Biochemist: The target is a DUF4304 domain-containing protein from Thermomonosporaceae: MTDAPGRGPTPYDPQRYDELTKGVATLLAQAAPAGWKRIDMKALMTVGVSDVALTVVLRDGTSPQMELPRDVIGMLGELRSMMYRPGEGTWLSMRLMMDPPGTYYTSFNNDYDPLWEPELTAGEWSADLAAFPRDDEHVPGWLRDRLQEAR

The starting binder is a nanobody: QVQLQESGGGLVQPGGSLRLSCAASGFTFRYYYMSWVRQAPGEGREWVSYISGKGNYKYYADSVKGRFTIARDNVKNTLYLLMDSLKSDDTAVYYCARVLYPYISPDSLEGYAVWGQGTQVTVSS

Folding the sequences together gives this model.
């Protein structure tokens, strides 16, 4: 892990991107109970806070609790840093879905409201924009509204 | 302002139990990973345990795994450390801390921003 995963922008590295996404999938598969047929990770993240929802569905149709491997958060933070585009920010949430034996799909959300519950403070959003700046034209309306709420 | 206040330390015999508490104020407690870190006499600070903002993910140093339990009450804004099977090696000042950079190793103290004053735990016959 770098000394500054998730703290601010780093250069994009496509080999490292592949290593990180495959690494997350590998760790999730290793942590999943035997008999899993779907792992679904939804991660909402800013520079200072994260909320990871992890769902596993077993072949028998049950969905037990699954542990989140400790290294996953840092790996996602590193992805946020390298996926930053100057003036456009980085992703605010991502989803990784996985099927046996290890096929996985990722999607990243740059602009839609991730729908934190409860909502983050204006200060928490401001901290993320200080770490991952956006030009005014790339600040979505919902985010602009959050930044203007009374503190 | 952000404040953390530990309590619950004391003198206990080997094999005994204690519950530490950390009262938090001045920030939205439930969003932040929170951590327990201890410092034995003459030593540096050693990470003990941390817990995700919602409390759904809990992590422990190898030295305390199976003996200590971290918990949080997001209604009361309080972090807990339940310590069982205490040993003399557990003697230390115990601090709670807010995790500022949850994406780095919990062993790296640079990821912690706000620290409490600490509470002394002494395990002795």
């Amino acid at each position: 892990m770098t000394d500054a995963p998730g703290r601010g922008p780093t250069p994009y590295d496509p080999q490292r991107y592949d290593e990180l996404t495959k690494g997350v999938a590998t760790l999730l598969a290793q942590a999943a109970p035997a008999g899993w047929k779907r792992i679904d990770m939804k991660a909402l993240m800013t520079v200072g806070v994260s909320d990871v929802a992890l769902t596993v569905v077993l072949r028998d149709g049950t969905s037990p609790q699954m542990e989140l491997p400790r290294d996953v958060i840092g790996m996602l933070g590193e992805l946020r840093s390298m996926m930053y585009r100057p003036g456009e920010g980085t992703w605010l949430s991502m989803r990784l879905m996985m099927d046996p034996p290890g096929t996985y799909y990722t999607s990243f959300n740059n602009d839609y409201d991730p729908l934190w519950e409860p909502e983050l403070t204006a200060g928490e959003w401001s901290a993320d924009l200080a770490a991952f700046p956006r030009d005014d034209e790339h600040v979505p309306g919902w985010l602009r509204d959050r930044l203007q709420e009374a503190r | 302002q952000v404040q953390l206040q530990e309590s619950g330390g004391g003198l206990v015999q080997p094999g005994g139990s204690l519950r530490l508490s950390c009262a938090a104020s001045g920030f939205t407690f439930r969003y932040y990973y929170m951590s327990w870190v201890r410092q034995a006499p003459g030593e540096g600070r050693e990470w003990v345990s941390y817990i995700s903002g919602k409390g759904n993910y809990k992590y422990y140093a190898d030295s305390v795994k199976g003996r200590f339990t971290i918990a949080r009450d997001n209604v009361k804004n309080t972090l807990y450390l339940l310590m069982d099977s205490l040993k003399s090696d557990d003697t230390a000042v115990y601090y709670c801390a807010r995790v500022l950079y949850p994406y780095i190793s919990p062993d790296s103290l640079e990821g912690y921003a706000v620290w409490g004053q600490g509470t002394q735990v002494t395990v002795s016959s």

How does it sit, numbering each chain sequentially rather than by an antibody scheme?

Structural biologist: All the structures and binding effects here are predictions, not experimental findings. In CDR3, Y103 lies between the target's M45 to S50 segment and the helix bearing I73 and G77. CDR2 follows the strand around target D51 and V52 and reaches L68 and R70, while CDR1 meets the loop around target P118.

Biochemist: The first mutant combines P102M and D107E in CDR3. What happens?

Structural biologist: P102 starts against target G48, and D107 has no steady partner. The mutant ranks better and becomes the parent sequence. M102 touches target V49, S50 and I73, while E107 forms a salt bridge with target R70, plausibly because glutamate reaches farther than aspartate. This comparison alone cannot divide the credit.

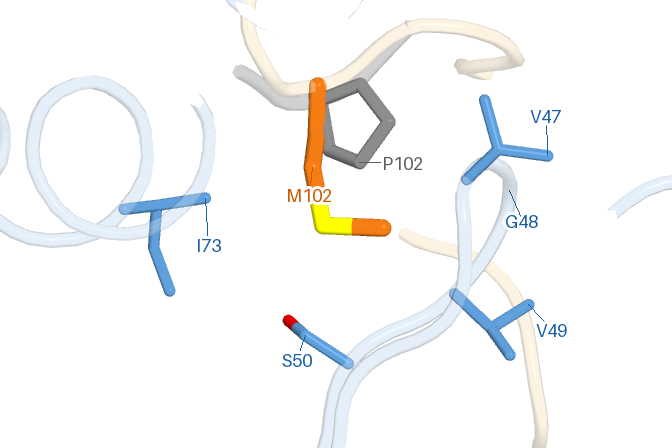
P102M near target G48, V49, S50 and I73, with the old side chain gray, the new one orange and target residues blue. Throughout, dashed lines are the polar contacts of just the one model drawn; the text follows the consensus of the predictions, so the two can differ.

Biochemist: What about K54R with Y57N, in CDR2?

Structural biologist: K54 makes a salt bridge with target D51. Y57 hydrogen-bonds to the backbone of target V52 and rests against V52 and L68. Predicted binding is greatly reduced, so the parent stays. The mutant cannot be placed reliably, which leaves its contacts unknown. Asparagine may be too short to replace the ring, or arginine may fit poorly beside D51, or both.

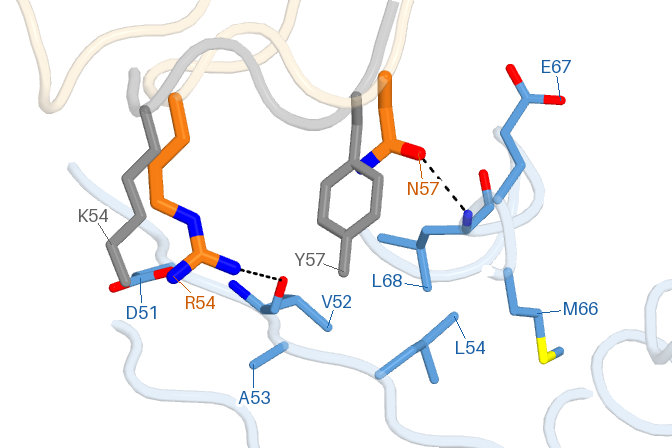
Y57N and K54R with target D51, V52, L54 and L68.

Biochemist: And glutamine in both CDR1 and CDR3, Y33Q with Y103Q?

Structural biologist: Y33 only grazes target S50 and I73. Y103 lies against target M45, V47 and G77, hydrogen-bonding to R80 and the T46 backbone. This pair ranks worse and is dropped. Q33 hydrogen-bonds to target S50, while Q103 shifts toward G6, R7, G77 and E78 and bonds to S81. Binder Y50 also loses target R70. The new polar contacts seem a poor trade for aromatic packing, though either mutation could be responsible.

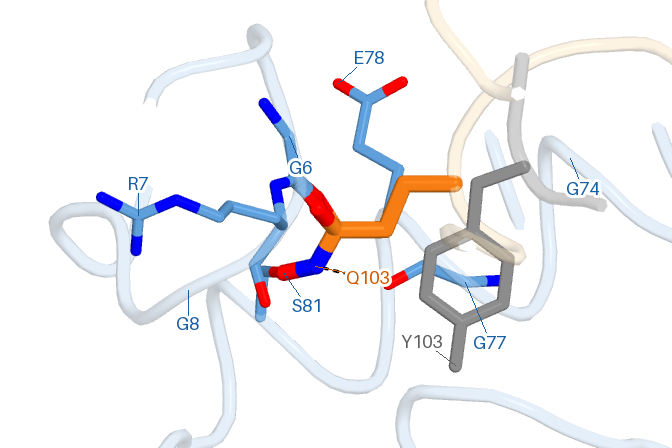
Y103Q among target G6, R7, G77, E78 and S81.

Biochemist: What does M102P do, restoring proline while keeping E107?

Structural biologist: It replaces the methionine lying on target V49, S50 and I73. The modelled interface improves, and this becomes the parent sequence. P102 returns to target G48, binder Y33 settles against I73, and Y103 regains S50 and its hydrogen bond to the V49 backbone. Proline's restricted backbone may hold the loop in a shape that suits Y103. Only D107E now differs from the start, so the earlier gain points to that mutation.

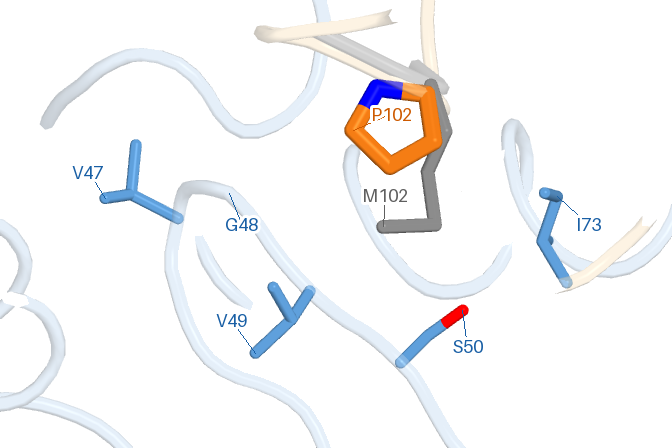
M102P beside target G48, V49, S50 and I73.

Biochemist: How does Y31V in CDR1 fare?

Structural biologist: In the parent, Y31 touches target L120 and E124 and hydrogen-bonds to the E119 backbone. The mutant is predicted to bind more tightly and is carried forward. V31 nestles against target W116, P118 and L120. Alongside it, binder R30 gains a salt bridge with target E117, and Y32 packs against E124. A compact hydrophobic side chain probably fits this nonpolar patch well enough to outweigh the lost hydrogen bond.

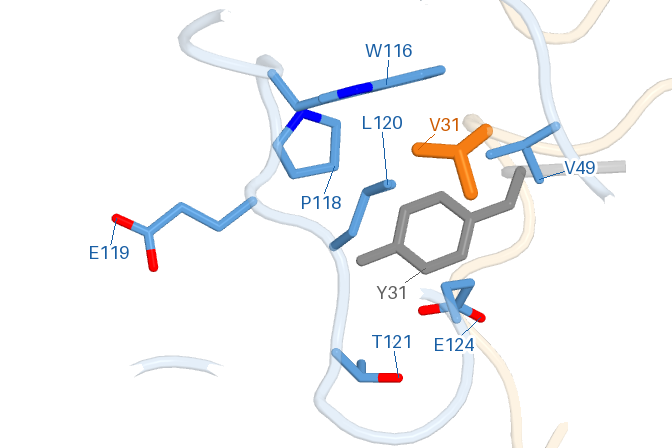
Y31V with target W116, P118, E119, L120 and E124.

Biochemist: And its neighbor, Y32R?

Structural biologist: Y32 contacts target V49 and E124, with a hydrogen bond to the latter. Predicted binding is essentially unchanged, and the parent keeps tyrosine. R32 still touches V49 but bonds to the backbone of target G48, and binder R30 loses its salt bridge. One set of polar contacts may roughly balance the other.

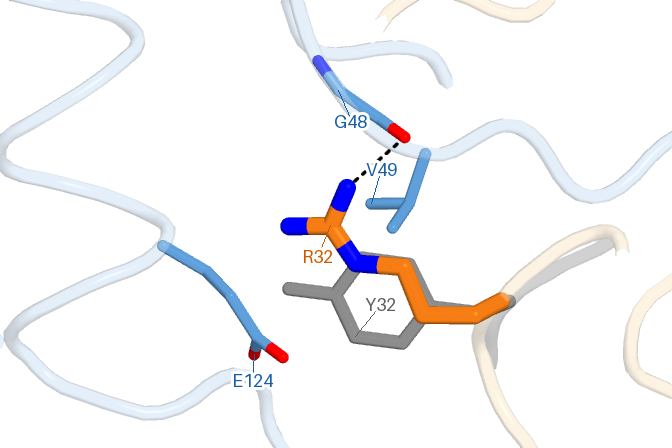
Y32R near target G48, V49 and E124.

Biochemist: What about a large aromatic in CDR3, P102W?

Structural biologist: The proline rests on target G48. Tryptophan underperforms in silico and is not kept. It spreads over target M45, G48, V49, S50, I73 and G77 and hydrogen-bonds to the T46 and V49 backbones. Meanwhile, binder Y103 loses M45 and its bond to T46. W102 appears to compete for the site that Y103 already fills, so its contacts come at its neighbor's expense.

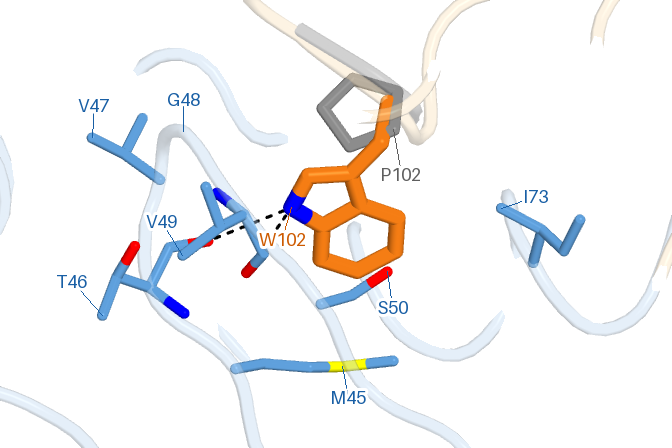
P102W among target M45, T46, G48, V49, S50 and I73.

Biochemist: Next, R30S in CDR1 with Y101F in CDR3?

Structural biologist: R30 pairs with target E117 and leans on P118, while Y101 touches target R7 and V47. The mutant ranks about the same, so the parent stands. S30 only brushes P118, and F101 keeps both of the tyrosine's partners. Unless the effects cancel, neither the salt bridge nor the hydroxyl seems to contribute much.

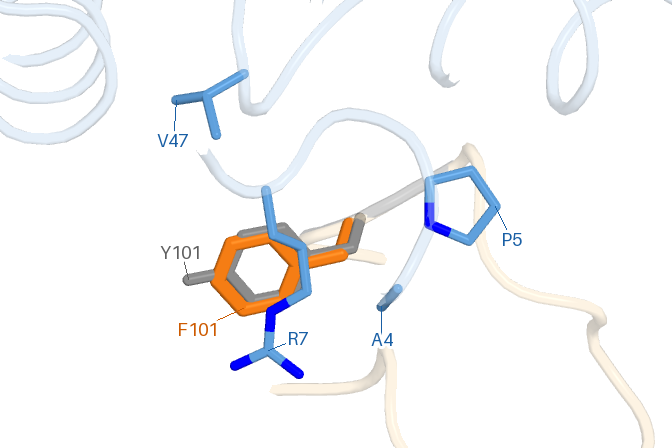
Y101F beside target P5, R7 and V47.

Biochemist: What happens with E110M, farther along CDR3?

Structural biologist: E110 has no lasting contact with the target. The modelled interface deteriorates, and glutamate stays. M110 reaches target P5, and target R7 trades binder Y101 for Y103. Y103 also loses its bond to the target's V49 backbone, and Y33 leaves I73. The new hydrophobic contact may pull CDR3 away from a better arrangement.

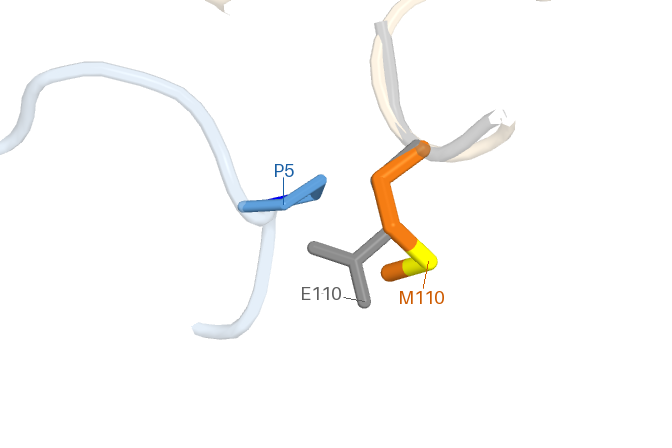
E110M with target P5.

Biochemist: And R30D together with I104L?

Structural biologist: R30 has its contacts with target E117 and P118, and I104, in CDR3, lies against target R7. In silico the mutant is about level with the parent, which is retained. D30 touches P118 without the salt bridge, and L104 contacts target P5 instead of R7. With serine and aspartate both tolerated in paired mutations, charge at binder position 30 looks unimportant.

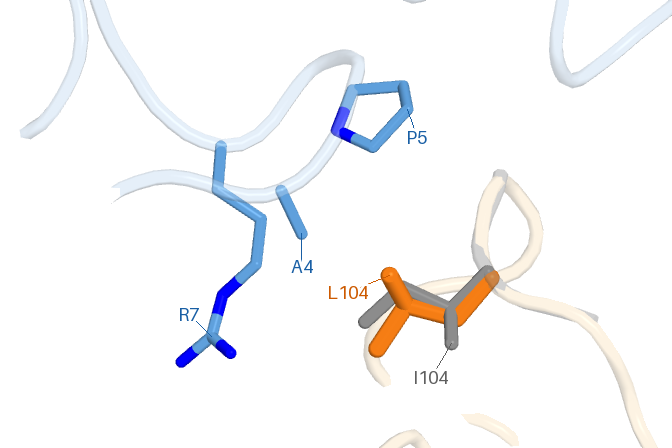
I104L near target A4, P5 and R7.

Biochemist: What about a small side chain at 102, P102A?

Structural biologist: Again this replaces the proline against target G48. Predicted binding is reduced, so alanine is set aside. A102 only skims target S50 and I73. Binder Y103 exchanges its backbone partner V49 for V47, and Y33 loses I73. Crowding can hardly explain this result, which supports the idea that proline helps by shaping the loop.

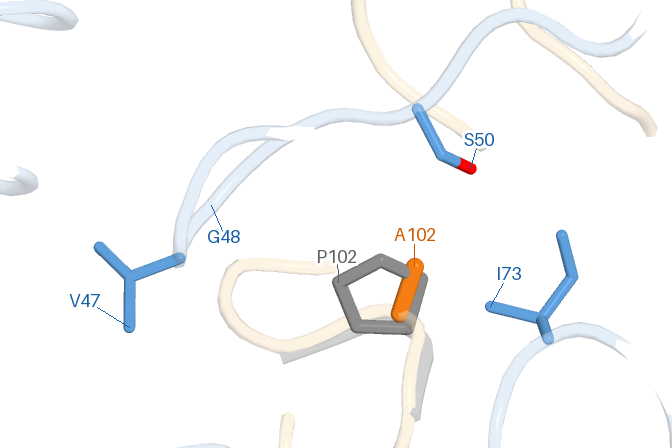
P102A beside target V47, G48, S50 and I73.

Biochemist: How does Y103L compare with the parent?

Structural biologist: Y103 sits among target M45, T46, V47, S50, I73 and G77, hydrogen-bonding to the T46 and V49 backbones. The mutant is predicted to bind far more weakly and is discarded. L103 touches target G6, M45, I73 and G77, but those hydrogen bonds are gone. This single mutation suggests that hydrophobicity is not enough. Tyrosine offers both a broad ring and a polar tip, a combination that neither leucine nor the earlier glutamine supplies.

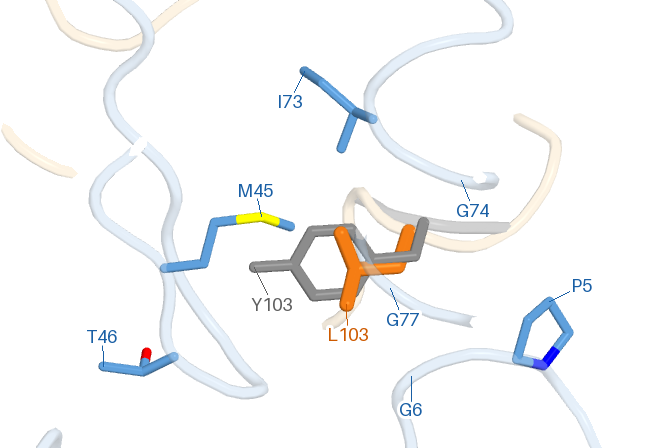
Y103L among target G6, M45, T46, I73 and G77.

Biochemist: And P102V, which is close to proline in size?

Structural biologist: The parent's contact there is still target G48. Valine ranks worse, and proline stays. V102 packs against target V49 and I73, while binder Y103 loses M45 and its bonds to T46 and V49. Methionine, tryptophan, alanine and valine all disturb Y103's hydrogen bonding, so proline's geometry probably matters more than its size.

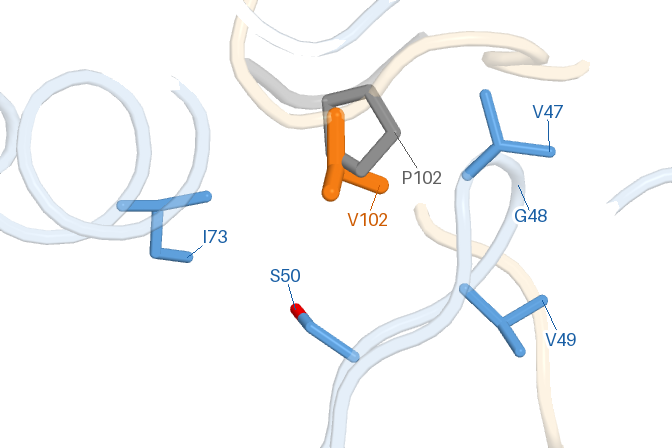
P102V with target G48, V49, S50 and I73.

Biochemist: Back in CDR1, what does Y33T do?

Structural biologist: Y33 leans on I73 in the target's helix. The mutant underperforms in silico and is not carried forward. T33 makes no steady target contact, and binder Y50 loses target R70, although N56 gains a hydrogen bond to the target's V52 backbone. Threonine is probably too short to reach I73. That fits the earlier glutamine mutant, which also lacks the ring.

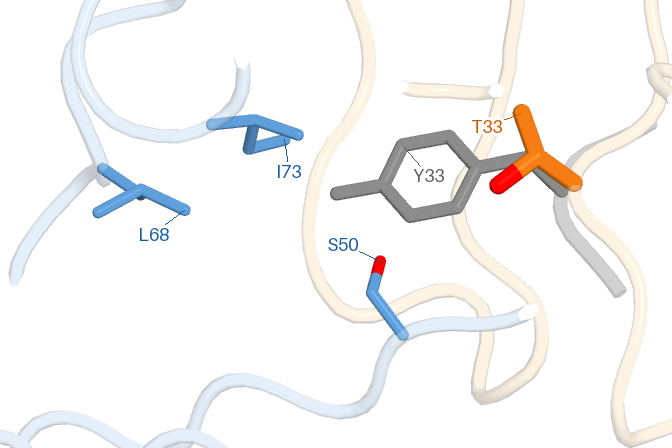
Y33T near target S50, L68 and I73.

Biochemist: What about S105G in CDR3?

Structural biologist: S105 makes only glancing contact with target R70. With glycine the nanobody is predicted to bind more weakly, so serine stays. G105 has no stable partner, binder P102 moves from target G48 to I73, Y103 gains G74 but loses M45, and Y33 leaves I73. Glycine may loosen the loop enough to displace its neighbors.

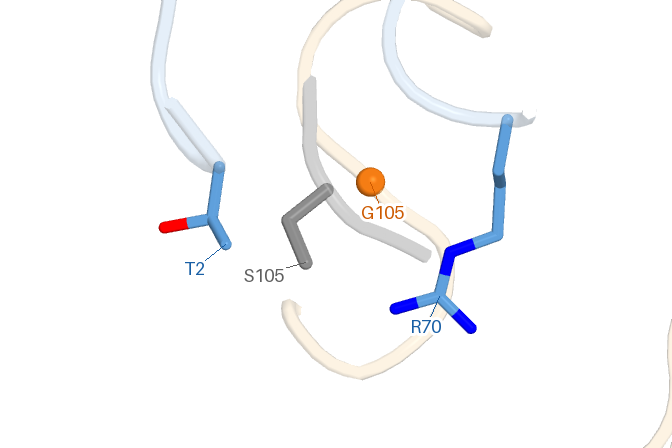
S105G with target T2 and R70.

Biochemist: Which design ranks best overall?

Structural biologist: The starting nanobody with Y31V and D107E. It ranks far better than the start, and its interface is predicted with confidence: QVQLQESGGGLVQPGGSLRLSCAASGFTFRVYYMSWVRQAPGEGREWVSYISGKGNYKYYADSVKGRFTIARDNVKNTLYLLMDSLKSDDTAVYYCARVLYPYISPESLEGYAVWGQGTQVTVSS

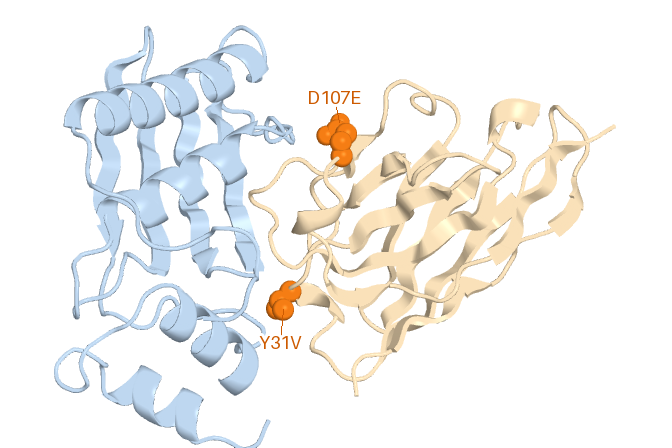
The final complex, with the target pale blue, the binder pale orange and the side chains changed by Y31V and D107E as orange spheres.

Biochemist: So what does this target want from a binder?

Structural biologist: The predictions favor tyrosine at binder position 103, packed between target M45 and I73 and bonded to the T46 and V49 backbones, with P102 and S105 apparently holding it in place. They favor glutamate at 107 to reach target R70, a compact hydrophobic residue at 31 for the W116, P118 and L120 patch, and a ring at 33 against I73. In CDR2, they favor keeping K54 opposite target D51 and Y57 along V52, though these are only compared as a pair. Binder positions 30, 32, 101 and 104 look more tolerant.

They disfavor replacing Y103 or the CDR2 pair, shortening Y33, exchanging P102, and putting glycine at 105 or methionine at 110. Added contacts seem to bring no predicted benefit when they disturb the way Y103 sits.